# Designing a minibinder against a Pseudomonas DUF3077 protein

The binder covers a largely helical surface of a DUF3077 domain-containing protein from Pseudomonas, where nonpolar side chains lie among polar and charged ones. The starting design has 70 residues and meets this surface with its second and third helices. Every structure and effect described here is computed, and none is measured.

Target sequence: MEQSDIEKSLIALAEQELDCITLTGQEGRSEAALQHYHAVMTLVRLTEFDNSGLSISAAQVLQRIGVDAAKAATEIGQ

Starting binder: SNKISPDKDAEEVFEILERIVESEESSGSDIIEILEAFSKSRDLSDDDRYRLYKLLDKFLEKKRKEEEAA

A model of the two together, with the target as the first chain:
């Protein structure tokens, strides 16, 4: 299994959780939306390890997803 | 698609993950590889996803404490 395949799967998981923030927030399920936000932020925190094995480009993509998740989270309950 | 089987197999995977979290030799790449296996399963319940992320938070907190102790 190549490193880039692992990185793509992590990014896909983070994107899935990011999309769920908005979807569950629109459904009025704020607690579920916050759980999805925490999932994104946990995945982003993995990029902060020295020995995580993530490339710089993958870490930058995940950090961007974290920014988008924070923006989505500010809209929960509005 | 290949999936992690329901509750019993999921619990077995969580036991393995918990051992990795408690090991001093574990690395981020060990955790990332397990996350990749979970991401291929589309049948994880909300509770299983929450448990996964709680265990990852525990791993990250343990690593942070190890850095503070150094």
């Amino acid at each position: 299994m190549e490193q880039s395949d692992i990185e793509k799967s992590l990014i896909a998981l983070a994107e899935q959780e990011l999309d769920c923030i908005t979807l569950t927030g629109q459904e009025g399920r704020s607690e579920a939306a916050l759980q999805h936000y925490h999932a994104v932020m946990t995945l982003v925190r993995l990029t902060e390890f020295d020995n995580s094995g993530l490339s710089i480009s993958a870490a930058q993509v995940l950090q961007r997803i974290g920014v988008d998740a924070a923006k989505a989270a500010t809209e929960i309950g509005q | 698609s290949n999936k992690i089987s329901p509750d019993k197999d999921a619990e077995e995977v969580f036991e393995i993950l918990e051992r990795i979290v408690e090991s001093e030799e574990s690395s981020g790449s060990d955790i990332i590889e397990i996350l990749e296996a979970f991401s291929k399963s589309r049948d994880l319940s909300d509770d299983d996803r929450y448990r996964l992320y709680k265990l990852l938070d525990k791993f990250l907190e343990k690593k942070r404490k190890e850095e503070e102790a150094a």

Each candidate is compared with the parent sequence, the best design up to that point. Substitutions are always in the binder, and target residues are labelled as such.

## 1. Candidate S29Y/L60I

Problem: Do the predictions make S29Y/L60I worth pursuing for binding?

Solution: Not for binding, which is predicted to be about unchanged. In the parent, S29 grazes target N51 and S52, while L60 rests against target R45, L46 and F49. Isoleucine keeps position 60 nonpolar, but the candidate cannot be placed reliably, so its contacts are unknown.

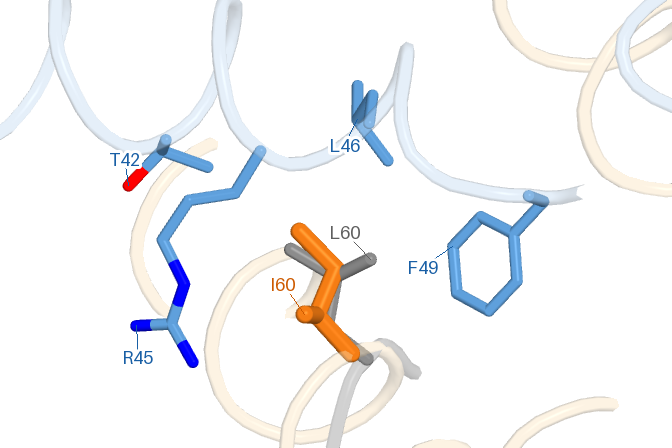
L60I beside target T42, R45, L46 and F49, with the old side chain gray, the new one orange and target residues blue. Only one of the repeated predictions is pictured each time, with dashes for its possible hydrogen bonds; a bond that most other predictions lack is treated as absent in the text.

## 2. Candidate I32V/F59G/L60M

Problem: Is the interaction likely to be reinforced by I32V/F59G/L60M?

Solution: No, it is predicted to be undermined. Valine shortens I32, which touches target I6, and glycine removes the ring that meets target F49. Lost nonpolar contact is a plausible cause, but the pose is uncertain and L60M may contribute.

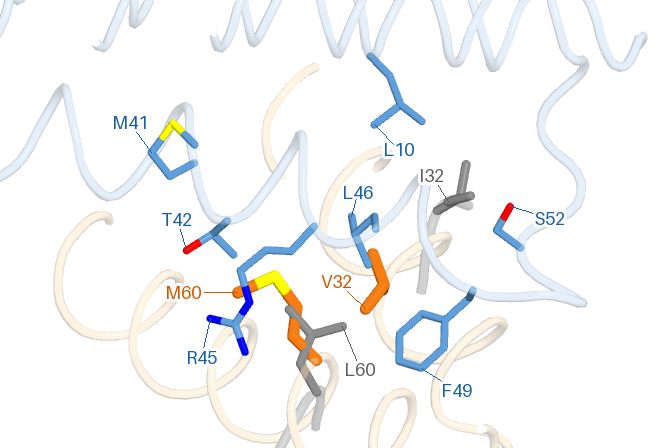
I32V and L60M overlaid on the parent's pose, with target L10, R45, L46 and F49.

## 3. Candidate I32L/Y50D/L56S

Problem: How does predicted affinity change with I32L/Y50D/L56S?

Solution: Predicted affinity falls. I32L is conservative, whereas Y50 and L56, which lie against target Q35 and T42 respectively, become small and polar. They probably cover less of that helix, though no dependable pose confirms it.

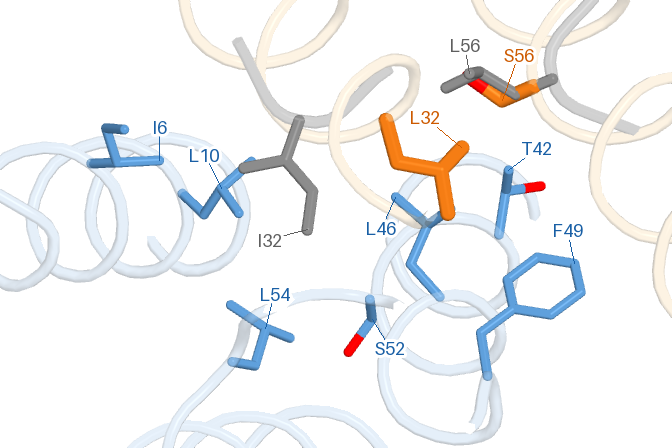
I32L and L56S overlaid on the parent's pose, with target I6, L10 and T42.

## 4. Candidate F59W/L60V/E61R

Problem: Is F59W/L60V/E61R expected to give the target a stronger partner than the parent?

Solution: No, the modelled partner is about equivalent. The side chains near target F49 stay nonpolar, one growing and one shrinking, while E61R reverses a charge at the edge of target R45. With the placement unresolved, contacts cannot explain the tie.

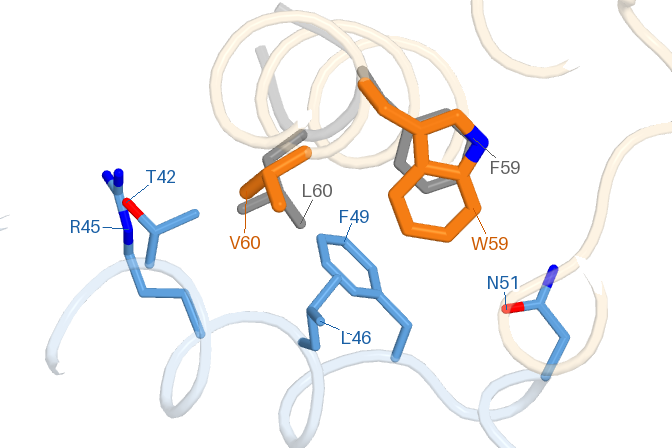
L60V and F59W near target R45, L46 and F49.

## 5. Candidate I32V/Y50H/D57Q

Problem: Is I32V/Y50H/D57Q estimated to improve, impair or maintain binding?

Solution: It likely maintains predicted binding. D57 hydrogen-bonds to target T42 and forms a salt bridge with target R45, which neutral glutamine cannot do. The tie hints that this charge is dispensable, but two other positions change and the pose is unreliable.

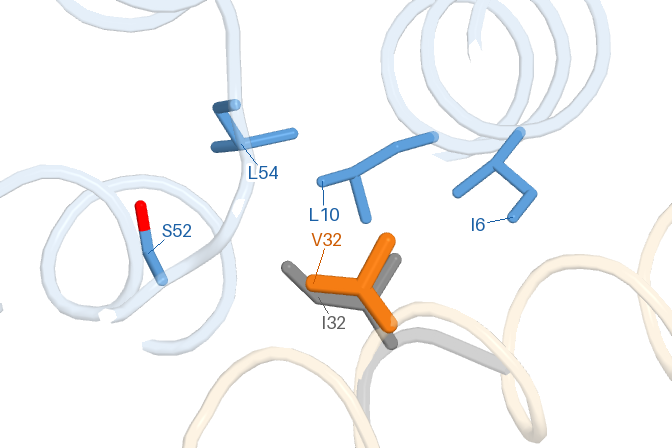
I32V near target I6, L10, S52 and L54.

## 6. Candidate D57Y/L60M

Problem: Suppose someone swaps in D57Y/L60M. Is that a predicted upgrade for binding?

Solution: No, a predicted downgrade. Both positions face target R45. Since D57Q also removes the charge without an evident penalty, tyrosine's bulk or the flexible methionine seems a likelier cause. No trustworthy pose separates them.

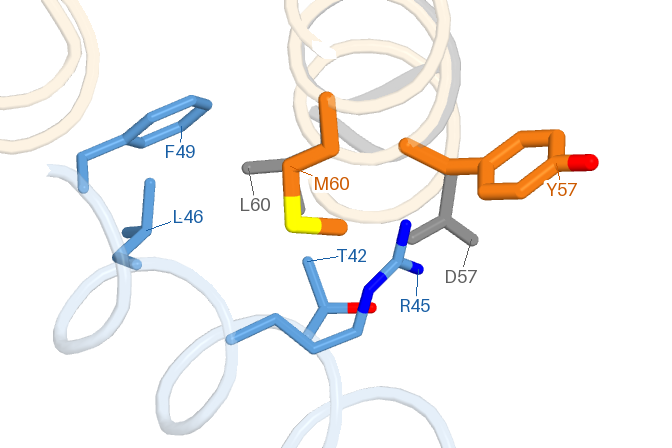
L60M and D57Y overlaid on the parent's pose, with target T42, R45, L46 and F49.

## 7. Candidate E33D/E36I/L60H

Problem: On the predictions, is E33D/E36I/L60H worth pursuing?

Solution: No, it is predicted to bind worse. E33 brushes target M1, and E36 lies against target M1 and I6. Histidine brings a polar ring to the largely nonpolar site of L60, which may hurt, but the pose is uncertain and no substitution is isolated.

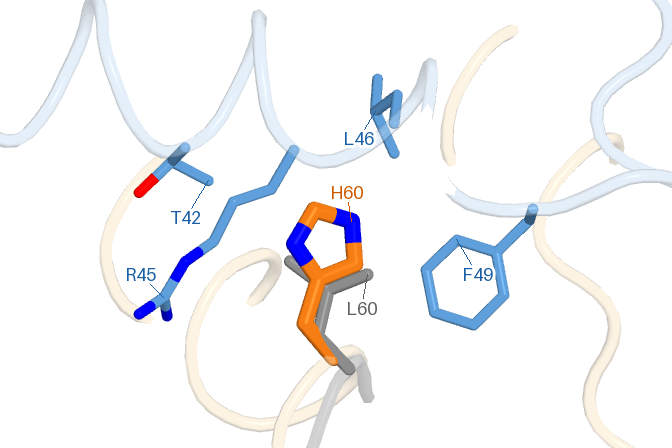
L60H near target T42, R45, L46 and F49.

## 8. Candidate R49L/L60G

Problem: Is R49L/L60G likely to reinforce the interaction?

Solution: No, it likely undermines the modelled interaction. Leucine cannot reproduce R49's salt bridge to target E17 or its hydrogen bond to target H36, and glycine removes L60's side chain. Either loss could matter, and the new arrangement is unresolved.

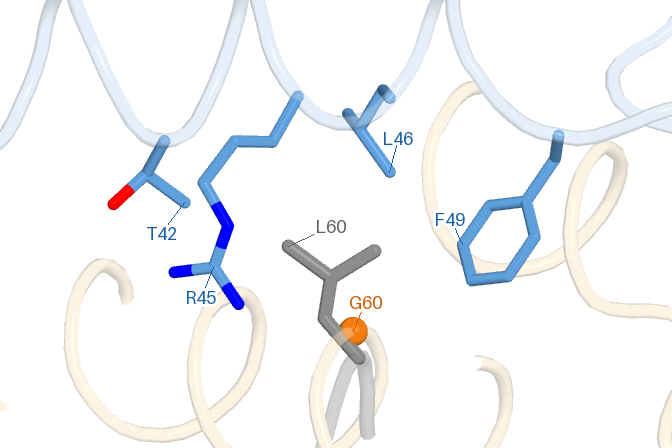
L60G overlaid on the parent's pose, with target T42, R45, L46 and F49.

## 9. Candidate S39L/R64K

Problem: What happens to predicted affinity with S39L/R64K?

Solution: Predicted affinity rises, and this candidate becomes the parent. S39 touches target L13, whereas leucine lightly meets target I6, S9 and L10. Position 64 makes no lasting contact before or after. Elsewhere, Y53 gains contact with target L13 and D57 with target T42, while R49 loses its bond to target H36. Leucine plausibly suits this nonpolar stretch, though it is not tested alone.

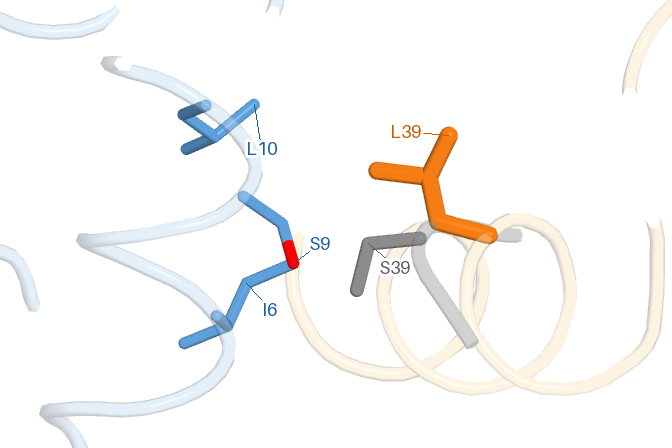
S39L beside target I6, S9 and L10, with the old binder overlaid on the new pose.

## 10. Candidate I32A/E33L/K62M

Problem: Does I32A/E33L/K62M give the target a stronger predicted partner?

Solution: No, a weaker one is predicted. Of these positions, only I32 holds a contact, with target I6. Trimming it may leave a gap in this parent, but the pose is unclear and the two lost charges could also matter.

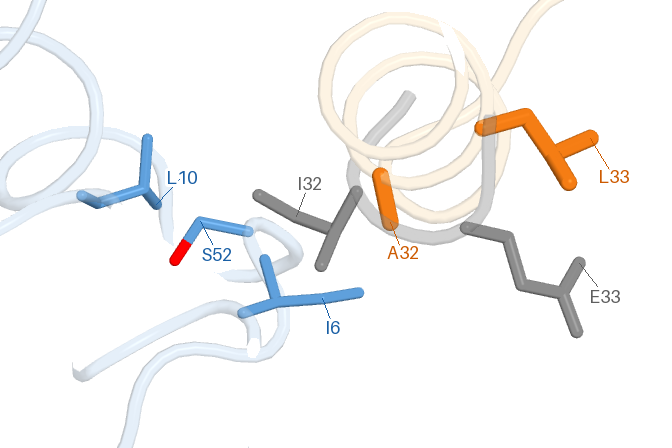
I32A and E33L near target I6, L10 and S52.

## 11. Candidate G28F/E36I/L60F

Problem: Is G28F/E36I/L60F expected to improve, impair or maintain binding?

Solution: It likely maintains predicted binding, so the parent stays. Where glycine only skims the surface, F28 lies against target L46, F49, N51 and S52. I36 extends its position's reach from target I6 to S9 and L10, and F60 adds target T42 and F49. Meanwhile, I32 moves from target I6 to L10 and L46, and F59 loses target F49. More contact need not mean a better fit.

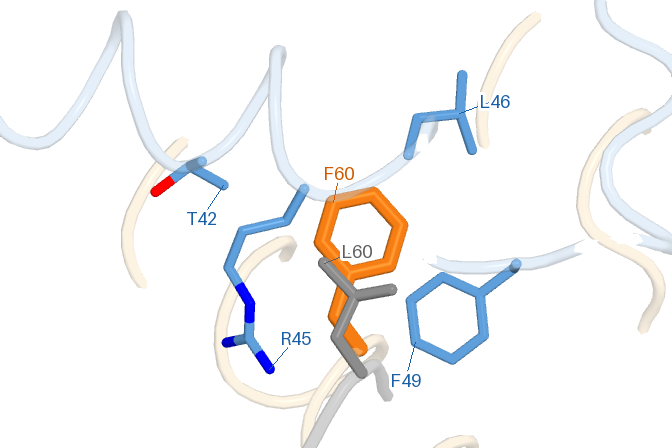
L60F among target T42, R45, L46 and F49.

## 12. Candidate G28F/I32A/E36I

Problem: Would swapping in G28F/I32A/E36I be a predicted upgrade?

Solution: Yes, a large predicted upgrade, and it becomes the parent. F28 and I36 make the same contacts as in candidate 11, while A32 only grazes target I6. The binder shifts: E33 meets target M1 and I6, L39 meets target L13, and D57 loses target T42.

Relative to candidate 11, the differences are A32 and the retained L60. Alanine may make room for its enlarged neighbors, which would fit its failure to rescue candidate 10, where they are absent. Avoiding F60 may also help.

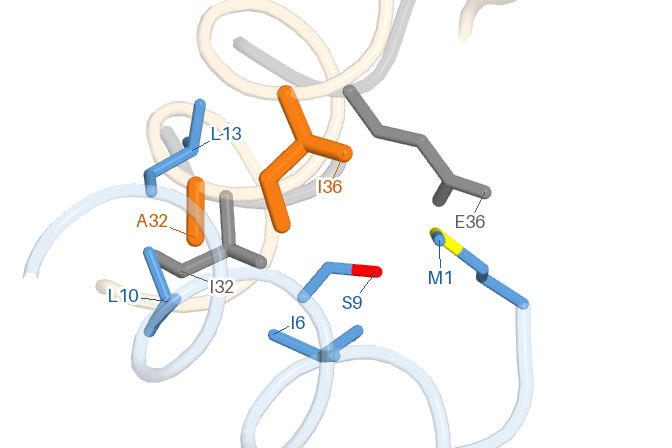
E36I and I32A beside target M1, I6, S9, L10 and L13, with the old binder overlaid on the new pose.

## 13. Candidate S29R/D46P/E61D

Problem: Do the predictions make S29R/D46P/E61D worth pursuing?

Solution: Yes, it is predicted to bind better and is carried forward. S29 only brushes target I6, whereas the long arginine lies along it and hydrogen-bonds to the backbone of target M1. D46P gives up a salt bridge to target R29, and D61 keeps the one to target R45. D57 regains target T42 and adds a backbone hydrogen bond with target R45. The arginine plausibly helps, but the gain belongs to the set.

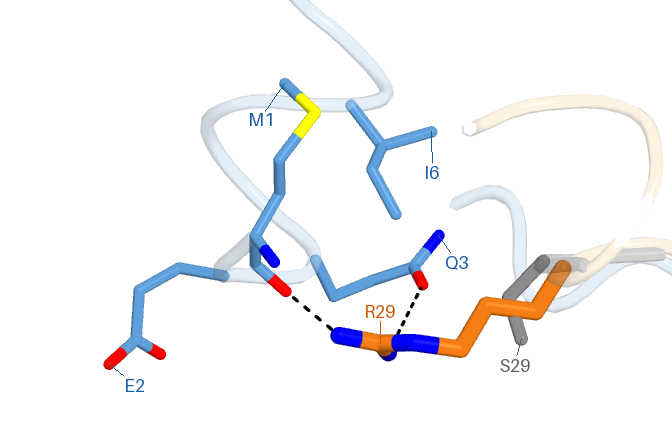
S29R near target M1, E2, Q3 and I6.

## 14. Candidate D57E/E66Q

Problem: Is the interaction likely to be reinforced by D57E/E66Q?

Solution: Yes, the prediction is that it is reinforced, and this becomes the parent. E57 only grazes target T42 and R45, giving up D57's salt bridge and hydrogen bond. L60 gains target T42, and position 66 stays clear of the target. These contacts do not readily explain the improvement.

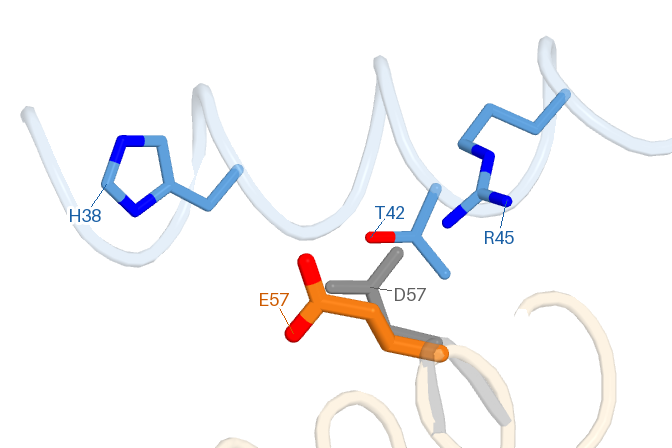
D57E near target H38, T42 and R45.

## 15. Candidate Y53Q/L60F

Problem: How does predicted affinity respond to Y53Q/L60F?

Solution: Predicted affinity falls sharply. Y53 hydrogen-bonds to target E17 and nestles against target A39 and L43, and glutamine lacks its broad ring. Phenylalanine may also crowd L60's site at target T42, R45 and F49. No reliable pose distinguishes these explanations.

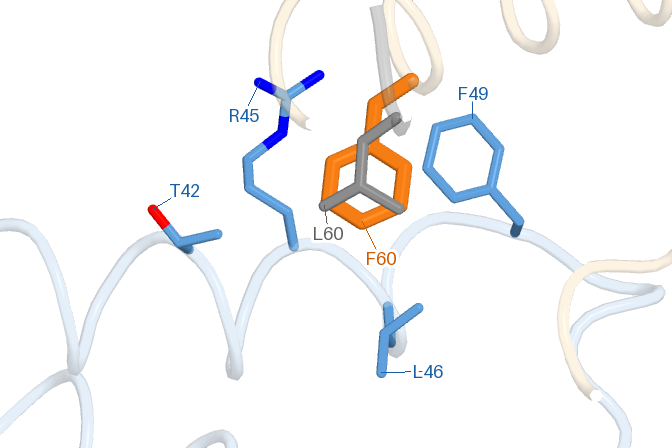
L60F near target T42, R45, L46 and F49.

## 16. Candidate S23D/Y53Q/L60F

Problem: Is S23D/Y53Q/L60F expected to give the target a stronger partner than the parent?

Solution: No, a far weaker one is predicted, again with an uncertain pose. S23 sits in a loop with no lasting target contact, and an aspartate there does not rescue the pair from candidate 15.

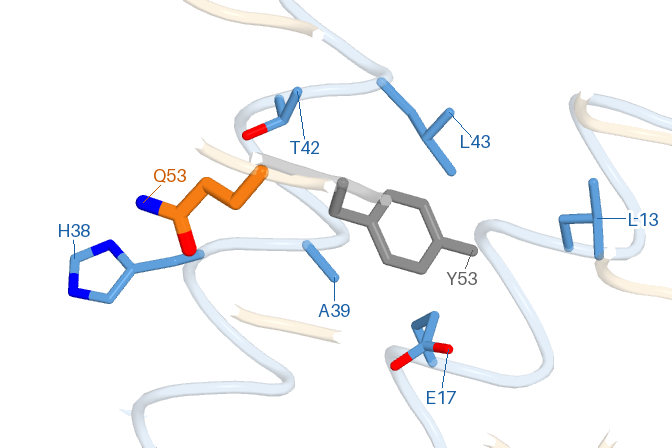
Y53Q near target L13, E17, A39 and L43.

## 17. Candidate R29Q/E33D/Y50S

Problem: Is R29Q/E33D/Y50S estimated to improve, impair or maintain binding?

Solution: It likely impairs predicted binding severely. R29 and E33 both hydrogen-bond to the backbone of target M1 and lie against target I6. Q29 bonds to target Q3 instead, and D33 only skims the original partners. S50 loses target Q35, and K63 loses target F49. The shorter side chains seem to lack the reach, though their individual costs are unknown.

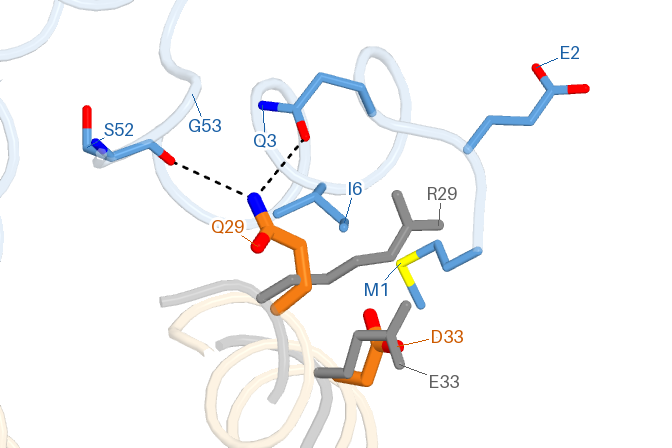
R29Q and E33D near target M1, Q3 and I6.

## 18. Candidate E11D/L60F

Problem: Suppose someone swaps in E11D/L60F. Is that a predicted upgrade?

Solution: No, a large predicted downgrade. Position 11, in the first helix, stays off the target. F60 keeps leucine's contacts and adds target L46, while Y53 and E57 both engage target T42. These gains do not explain the loss. Still, no candidate carrying F60 beats its parent, which suggests a poor fit for the ring, although E11D could contribute.

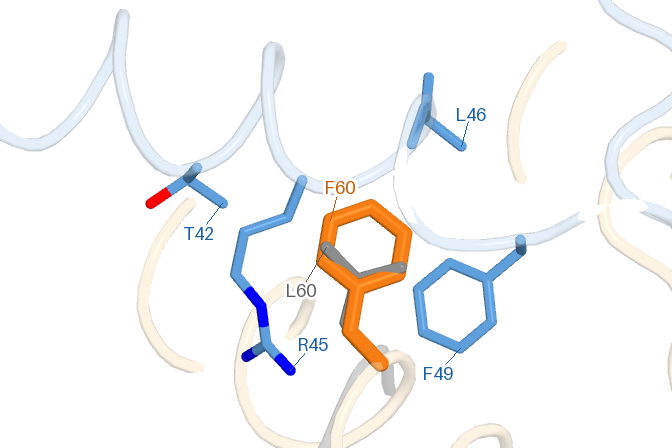
L60F among target T42, R45, L46 and F49.

## What the predictions favor

The best design is candidate 14, which accumulates the substitutions of candidates 9, 12, 13 and 14. It is predicted to bind far better than the starting design, with a confidently modelled interface.

Final binder: SNKISPDKDAEEVFEILERIVESEESSFRDIAEILIAFLKSRDLSPDDRYRLYKLLEKFLDKKKKQEEAA

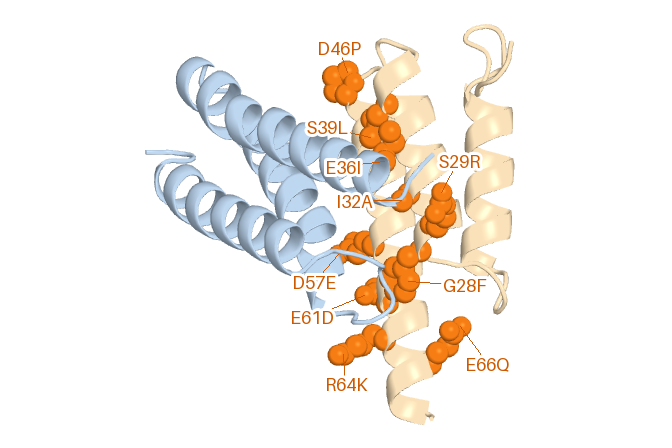
The final complex, with the target pale blue, the binder pale orange and side chains that differ from the start as orange spheres.

On the binder's second helix, the predictions favor an aromatic F28 against target L46 and F49, and nonpolar I36 and L39 along target I6, S9, L10 and L13, accompanied by a small A32. Long, polar R29 and E33 reach the backbone of target M1, and K40 hydrogen-bonds to target S9.

On the third helix, they favor R49 and Y53 to engage target E17, Y50 against target Q35, and leucines at 56 and 60 over target T42. An acidic residue at 61 pairs with target R45, while L60, K63 and K64 flank target F49.

Because substitutions come in groups, the warnings apply to combinations. The predictions disfavor shortening 29, 33 and 50 together, and replacing Y53 or R49 along with L60. Above all, they give no reason to trade L60 for a ring or a glycine, as no replacement there yields a candidate better than its parent.